# Side-chain swaps in a minibinder against a type III secretion chaperone

The target is a type III secretion system chaperone from Betaproteobacteria.

Target sequence: MDASSLISLFGQEAGTPLALNEAGTASLAFESGPVLHLEHDPQLDALHCYVVLGRAPADPARRHAVYQQMLAANAFGRDTDGAALGLDEVTGELLLSRRLELARADTAWLRATVESMAAVAADWQRRLDGSVQDAAPDLGGAPASASVLPPDFGLRV

Starting binder sequence: SKDRIYAFSQAFNVPPKNGLRQVLSKDGDDHYLATFDENGDMTSKKLSEEELKEYDDYPFRPRAR

Predicted starting complex, target first:
């Protein structure tokens, strides 16, 4: 399905008028907190779906712990529900992203992707603000080594 | 329960004001600041050029290509 038709049909089904602008973008603000971006990539015939989760911490120790948690969550796609966690090096922003191939896409797949990404992103946004449940301490100052994965975990990918 | 959705041409979460969530958006050459109340209902204000200077870190351009 072409990008404009897919986005228009999705908006109609969601009860929220939606259209890609001239730059091929649209944004969805969820009541739960995330803003999900939709961006048409005509070269890949794809729709990029992404959410900014926060900025990478300025403190190097905290930043390292956050990156380690993101890498661990990516490892099998189970904790991201098929999306990828990443870093925009230009802005220092942490992202959750997924690419949908328009040749295979329909409104049901887009809706499932959008709903899943909003839920996963909301959880990550809470973790990164330090307001996540369990009264967990500062991410960069983990209270016990048992709260982090072993460093050699990534060598198996 | 389903999450309520608001649509924008392009938008960003910005720091909250008085504990209320705010979303910065662009529509054509104009910029708006939306405020969400405790019920999730949105009201929007068009920003002047002077007010927009507060938000210089938000790139209004495609990112993934």
């Amino acid at each position: 399905m072409d990008a404009s038709s897919l986005i228009s049909l999705f908006g109609q089904e969601a009860g929220t008028p939606l259209a890609l602008n001239e730059a091929g973008t649209a944004s969805l603000a969820f009541e739960s907190g995330p803003v999900l971006h939709l961006e048409h990539d005509p070269q890949l015939d794809a729709l990029h779906c992404y959410v900014v989760l926060g900025r990478a911490p300025a403190d190097p120790a905290r930043r390292h712990a956050v990156y380690q948690q993101m890498l661990a969550a990516n490892a099998f796609g189970r904790d991201t529900d098929g999306a990828a966690l990443g870093l925009d090096e230009v802005t220092g922003e942490l992202l959750l992203s997924r690419r949908l191939e328009l040749a295979r896409a329909d409104t049901a797949w887009l809706r499932a992707t959008v709903e899943s990404m909003a839920a996963v992103a909301a959880d990550w946004q809470r973790r990164l603000d330090g307001s996540v449940q369990d009264a967990a301490p500062d991410l960069g100052g983990a209270p016990a080594s048992a709260s982090v994965l072993p460093p050699d975990f990534g060598l198996r990918v | 329960s389903k999450d309520r959705i608001y649509a924008f041409s392009q938008a960003f979460n910005v720091p909250p004001k008085n504990g209320l969530r705010q979303v910065l958006s662009k529509d054509g050459d104009d910029h708006y600041l939306a405020t969400f109340d405790e019920n999730g209902d949105m009201t929007s204000k068009k920003l002047s050029e002077e007010e927009l200077k507060e938000y210089d870190d938000y790139p209004f351009r495609p990112r993934a290509r």

Every structure here is a prediction, and every binding outcome is computed from those structures rather than measured.

Variant 1. A11N replaces a small residue in the binder's second strand, Ala11, whose backbone hydrogen-bonds to target Ser27. Computed binding goes down sharply from the starting design. The variant cannot be placed reliably on the target, so its contacts are unknown. Perhaps the larger, polar asparagine does not fit where the backbone approaches the target.

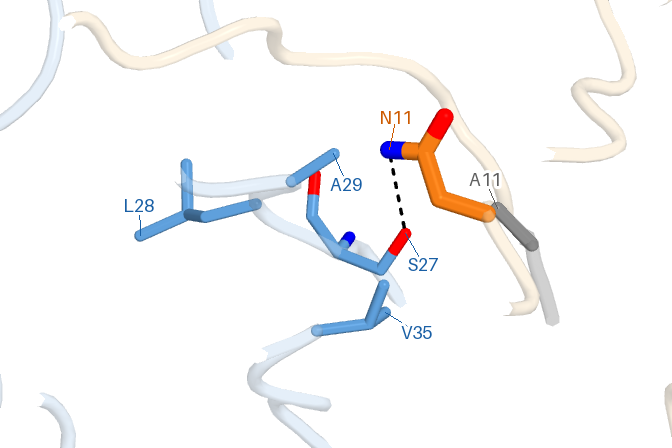
A11N near target Ser27, Ala29 and Val35, with the old side chain gray, the new one orange and target residues blue. The close-ups each come from a single predicted structure, whose polar contacts are dashed; a bond that most other predictions lack is treated as absent in the text.

Variant 2. R63V changes binder loop residue Arg63, which forms salt bridges with target Asp88 and Glu93, hydrogen-bonds to Thr91 and rests against Tyr50. Computed binding is about the same, and the swap is not kept. Valine retains the Tyr50 contact and a backbone hydrogen bond to target Glu39. The binder resettles so that its Arg65 pairs with target Asp88, which may offset the lost salt bridges.

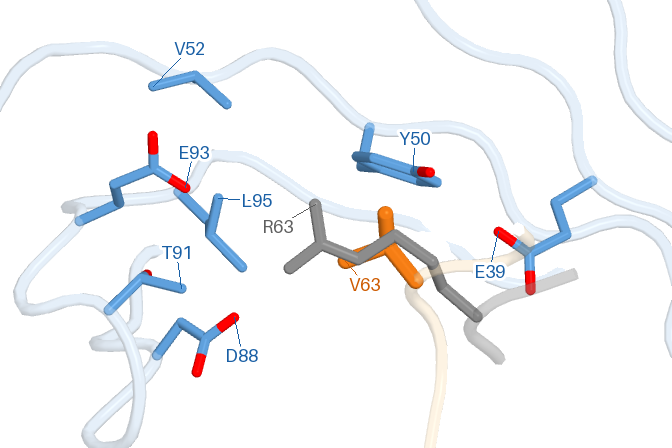
R63V among target Glu39, Tyr50, Asp88, Thr91 and Glu93.

Variant 3. F8N alters the binder's first strand, where Phe8 pairs backbone to backbone with target Ser27 and lies against Ala29. The variant is predicted to bind more weakly. Asparagine keeps the pairing but loses the Ala29 contact, and binder Ser9 loses its bond to target Asn21. A short amide is probably a poor substitute for a ring covering a nonpolar patch.

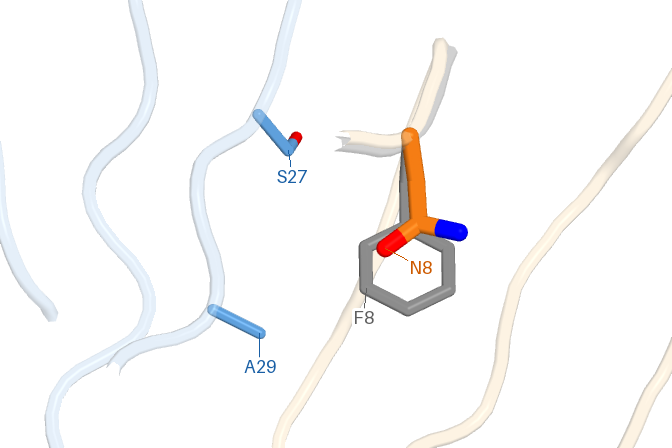
F8N beside target Ser27 and Ala29.

Variant 4. R21E reverses the charge of binder loop residue Arg21, which hydrogen-bonds to the backbone of target Phe30 and Gly33. Computed binding goes down steeply, and no dependable arrangement of the complex emerges. Arginine can donate hydrogen bonds to backbone carbonyl oxygens and glutamate cannot, which plausibly accounts for the loss.

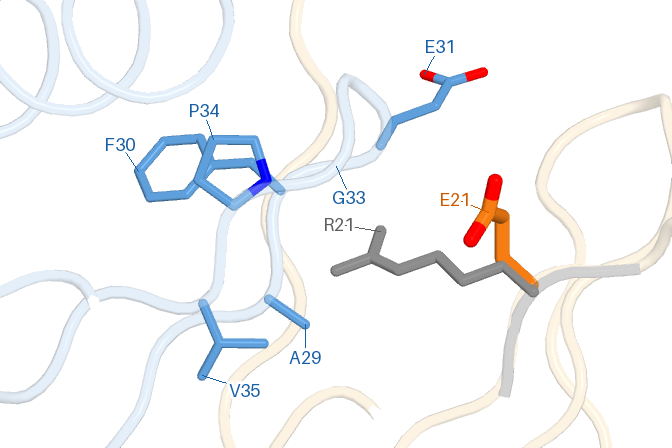
R21E laid onto the earlier design's pose, near target Phe30, Glu31 and Gly33.

Variant 5. R4Y sits just before the binder's first strand, where Arg4 touches target Glu31 and pairs with its backbone. Computed binding goes down. Tyrosine preserves both contacts, although the binder moves and its Arg63 loses the bond to target Thr91. The local contacts do not explain the drop, but removing a positive charge beside Glu31 may contribute.

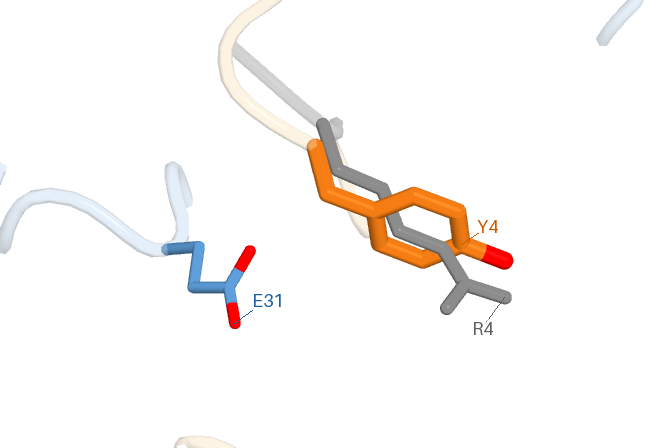
R4Y next to target Glu31.

Variant 6. S9L changes the loop after the binder's first strand, where the Ser9 backbone hydrogen-bonds to target Asn21 and Thr25. Computed binding holds roughly steady, so serine stays. Leucine leans on Asn21 and pairs with the backbone of target Ala26, while binder Tyr6 gains contact with target Ala29 and Glu31. One set of contacts seems to be traded for another of similar worth.

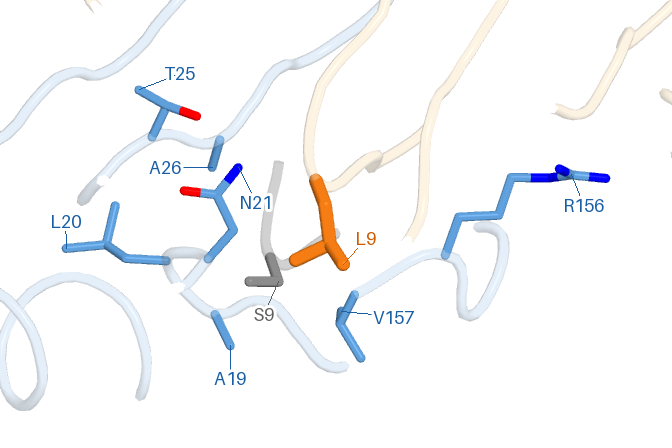
S9L with target Asn21, Thr25 and Ala26.

Variant 7. F8Q puts glutamine in place of binder Phe8, the strand residue that covers target Ala29 and pairs with Ser27. This design is predicted to bind more weakly. As with asparagine, the backbone pairing survives and the Ala29 contact disappears. A longer amide apparently still cannot supply the nonpolar surface of the ring.

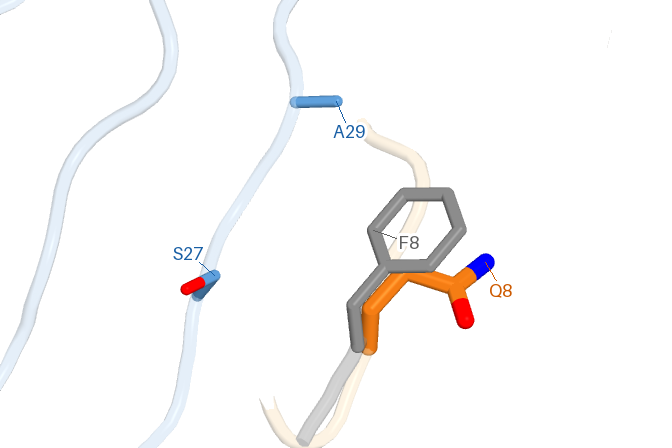
F8Q alongside target Ser27 and Ala29.

Variant 8. P62Q changes the binder's C-terminal loop, where Pro62 nestles against target Ala23, Thr25 and Glu39. There is little change in computed binding, and proline remains. Glutamine touches Ala23 and Glu39 and hydrogen-bonds to the Ala23 backbone, but binder Ser9 and Arg63 lose their bonds to target Thr25 and Thr91, respectively. The gain and losses may cancel.

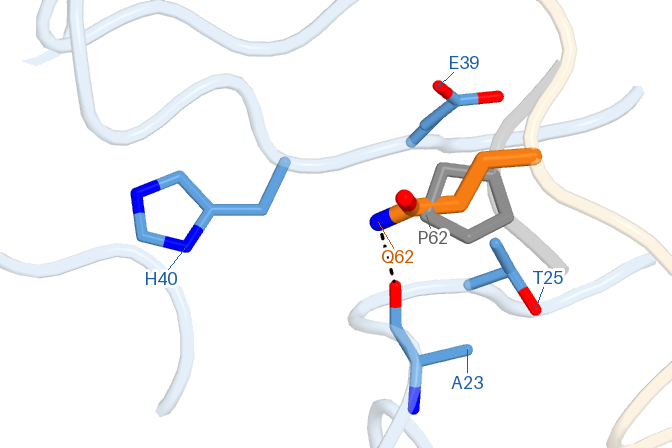
P62Q near target Ala23, Thr25 and Glu39.

Variant 9. D3I replaces Asp3 in the binder's N-terminal loop. The aspartate touches target Phe30, hydrogen-bonds to Ser32 and to the backbone of Glu31 and Ser32, and sits close to the like charge of Glu31. Computed binding goes down. Isoleucine only grazes Phe30, and binder Arg4 loses its backbone pairing with target Glu31. The lost hydrogen bonds probably outweigh any relief from charge repulsion.

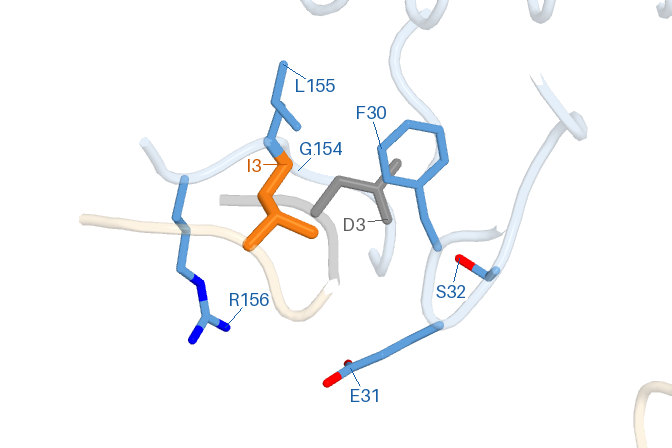
D3I with target Phe30, Glu31 and Ser32.

Variant 10. N13L changes the binder's second strand, where the Asn13 side chain hydrogen-bonds to the backbone of target Gly33. The result is predicted to bind more weakly. Leucine touches target Val35 instead, and binder Arg21 also loses its bond to Gly33, gaining one to the target's Glu31 backbone. The new nonpolar contact seems not to repay the polar bonds given up.

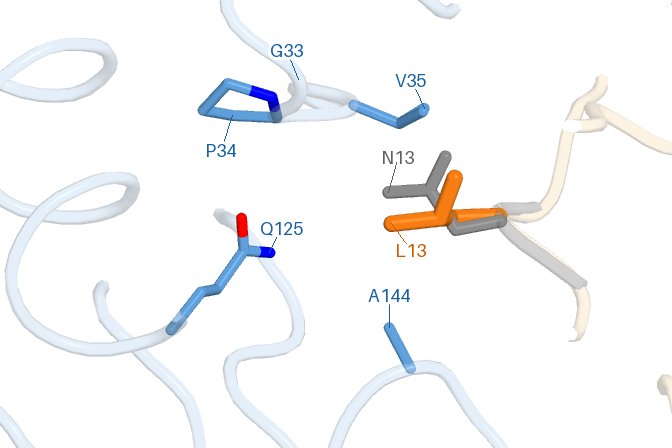
N13L beside target Gly33, Pro34 and Val35.

Variant 11. D3E lengthens binder Asp3, which hydrogen-bonds to target Glu31 and Ser32 while lying near the negative charge of Glu31. Computed binding goes up, and this variant replaces the starting design as the best design so far. Glutamate keeps the hydrogen bonds, rests against target Phe30, Glu31 and Ser32, and no longer shows the close approach of like charges. Its extra methylene probably lets it reach the same partners with less repulsion.

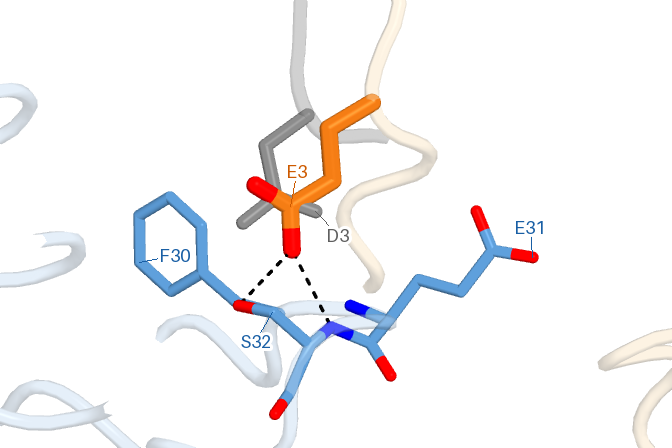
D3E near target Phe30, Glu31 and Ser32.

Variant 12. I5M, made on the D3E design, changes the first-strand residue that sits against target Leu28 and Phe30. Computed binding is essentially unchanged, and the swap is set aside. Methionine keeps those contacts and reaches target Phe10, while binder Arg4 loses a backbone hydrogen bond to target Glu31. This hydrophobic patch appears to accept either shape.

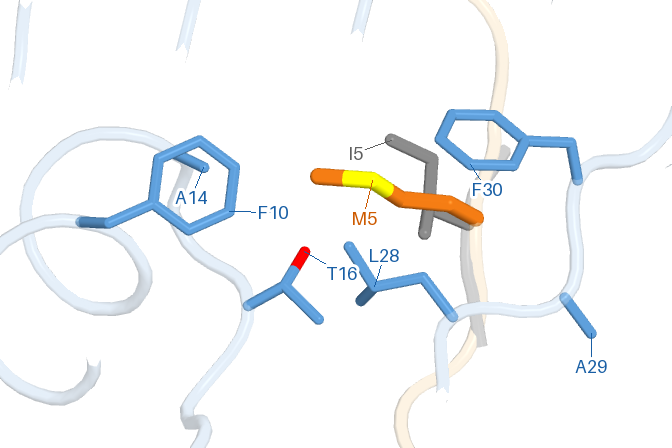
I5M among target Phe10, Leu28 and Phe30.

Variant 13. I5Y puts an aromatic ring where binder Ile5 meets target Leu28 and Phe30. Computed binding stays level with the best design so far, so isoleucine is retained. Tyrosine touches the same residues and adds target Thr16, but binder Glu3 and Arg4 each give up some contact with target Glu31. Covering Leu28 and Phe30 may be what matters, with extra reach bringing no net benefit.

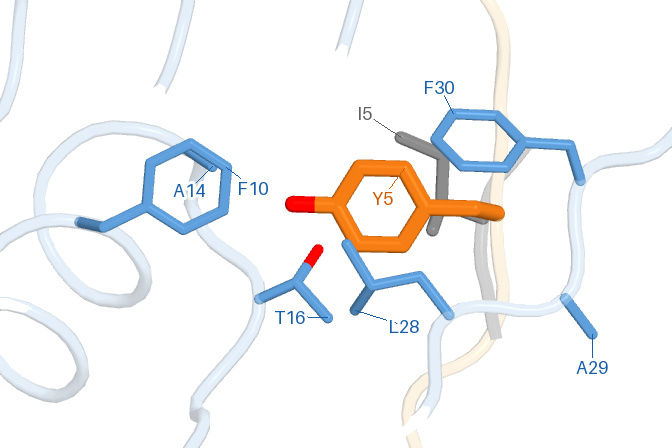
I5Y among target Thr16, Leu28 and Phe30.

Variant 14. R4K exchanges one positive residue for another. In the best design so far, binder Arg4 touches target Glu31, pairs with its backbone and also forms a salt bridge with it. Computed binding hardly moves, and arginine stays. Lysine keeps the contact and backbone pairing without the salt bridge. Taken with R4Y, this suggests that a flexible, positive side chain matters more than that particular bridge.

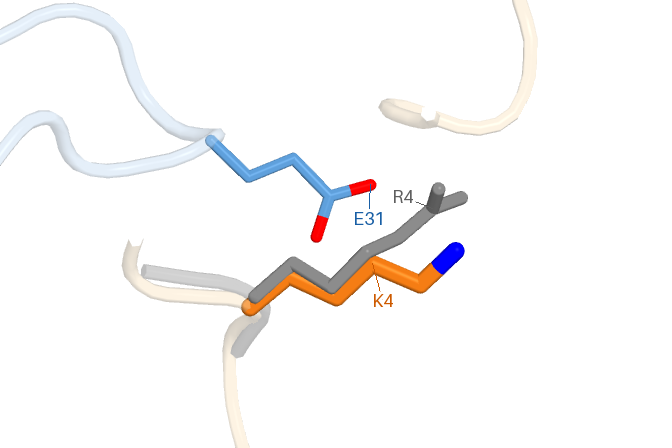
R4K beside target Glu31.

Variant 15. A64V enlarges Ala64 near the binder's C terminus, which touches target His48 and hydrogen-bonds through its backbone to Glu39. The variant is predicted to bind more tightly, and the swap is carried forward with D3E. Valine keeps both interactions and also presses against Glu39, though binder Arg65 lets go of target Ala23 and Pro42. The branched side chain probably fills space that alanine leaves open.

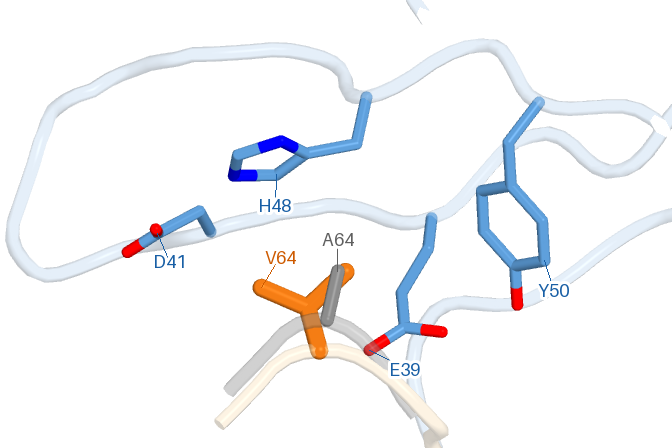
A64V with target Glu39, Asp41 and His48.

Variant 16. F8E, made on the design carrying D3E and A64V, introduces an acid where binder Phe8 lies over target Ala29 and pairs with Ser27. Computed binding goes down by a large margin. The pairing persists, but the Ala29 contact is gone, as is a bond from binder Arg21 to the backbone of target Pro34. A charge is likely even less welcome on this nonpolar spot than the neutral amides.

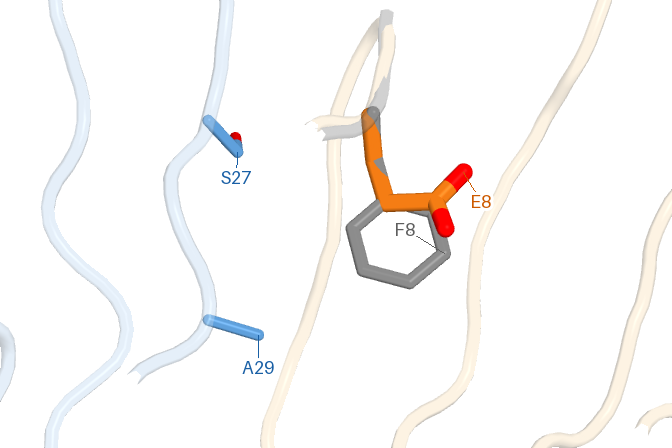
F8E next to target Ser27 and Ala29.

Variant 17. F12Y adds a hydroxyl to Phe12 in the binder's second strand, which rests against target His37. Computed binding goes up, and the swap is kept. Tyrosine holds on to His37 and also reaches target Asp134. Binder Asn13 trades its contact with target Val35 for a hydrogen bond to the Val132 backbone, and binder Tyr6 meets target Ala29. The ring's polar tip may help engage the target's C-terminal loop.

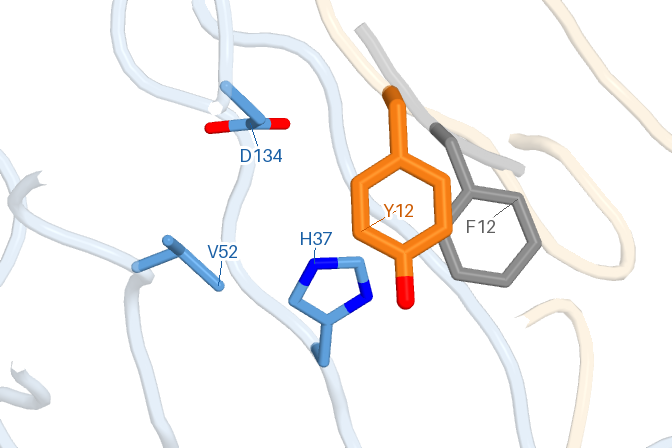
F12Y near target His37, Val52 and Asp134.

The best design overall carries D3E, F12Y and A64V. It is predicted to bind far more tightly than the starting design, and its interface is modelled with confidence.

Final binder sequence: SKERIYAFSQAYNVPPKNGLRQVLSKDGDDHYLATFDENGDMTSKKLSEEELKEYDDYPFRPRVR

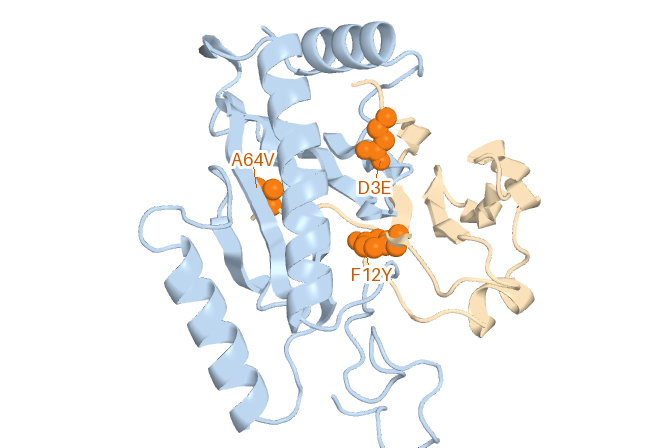
The whole final complex, with the target pale blue, the binder pale orange and the side chains changed by D3E, F12Y and A64V as orange spheres.

The predictions favor a binder that pairs its backbone with target Ser27, Ala29 and Glu31, using binder positions 8, 6 and 4. Along that stretch, position 8 does best with the nonpolar ring of phenylalanine, position 5 accepts isoleucine, methionine or tyrosine over target Leu28 and Phe30, and position 4 prefers arginine or lysine to tyrosine. Around target Phe30 to Gly33, the favored side chains hydrogen-bond to the target's backbone: binder Glu3, Asn13 and Arg21.

Elsewhere on the binder, the predictions favor a small alanine at 11, tyrosine at 12 against target His37 and Asp134, and valine at 64 against target Glu39, Asp41 and His48. Binder positions 9, 62 and 63 each tolerate the one swap tried, without gain. The changes to avoid are an amide or acid at 8, asparagine at 11, an acid at 21, and nonpolar replacements for the hydrogen-bonding side chains at 3 and 13. Each gain in computed binding comes from a modest extension that keeps a residue's useful contacts and reaches a little further.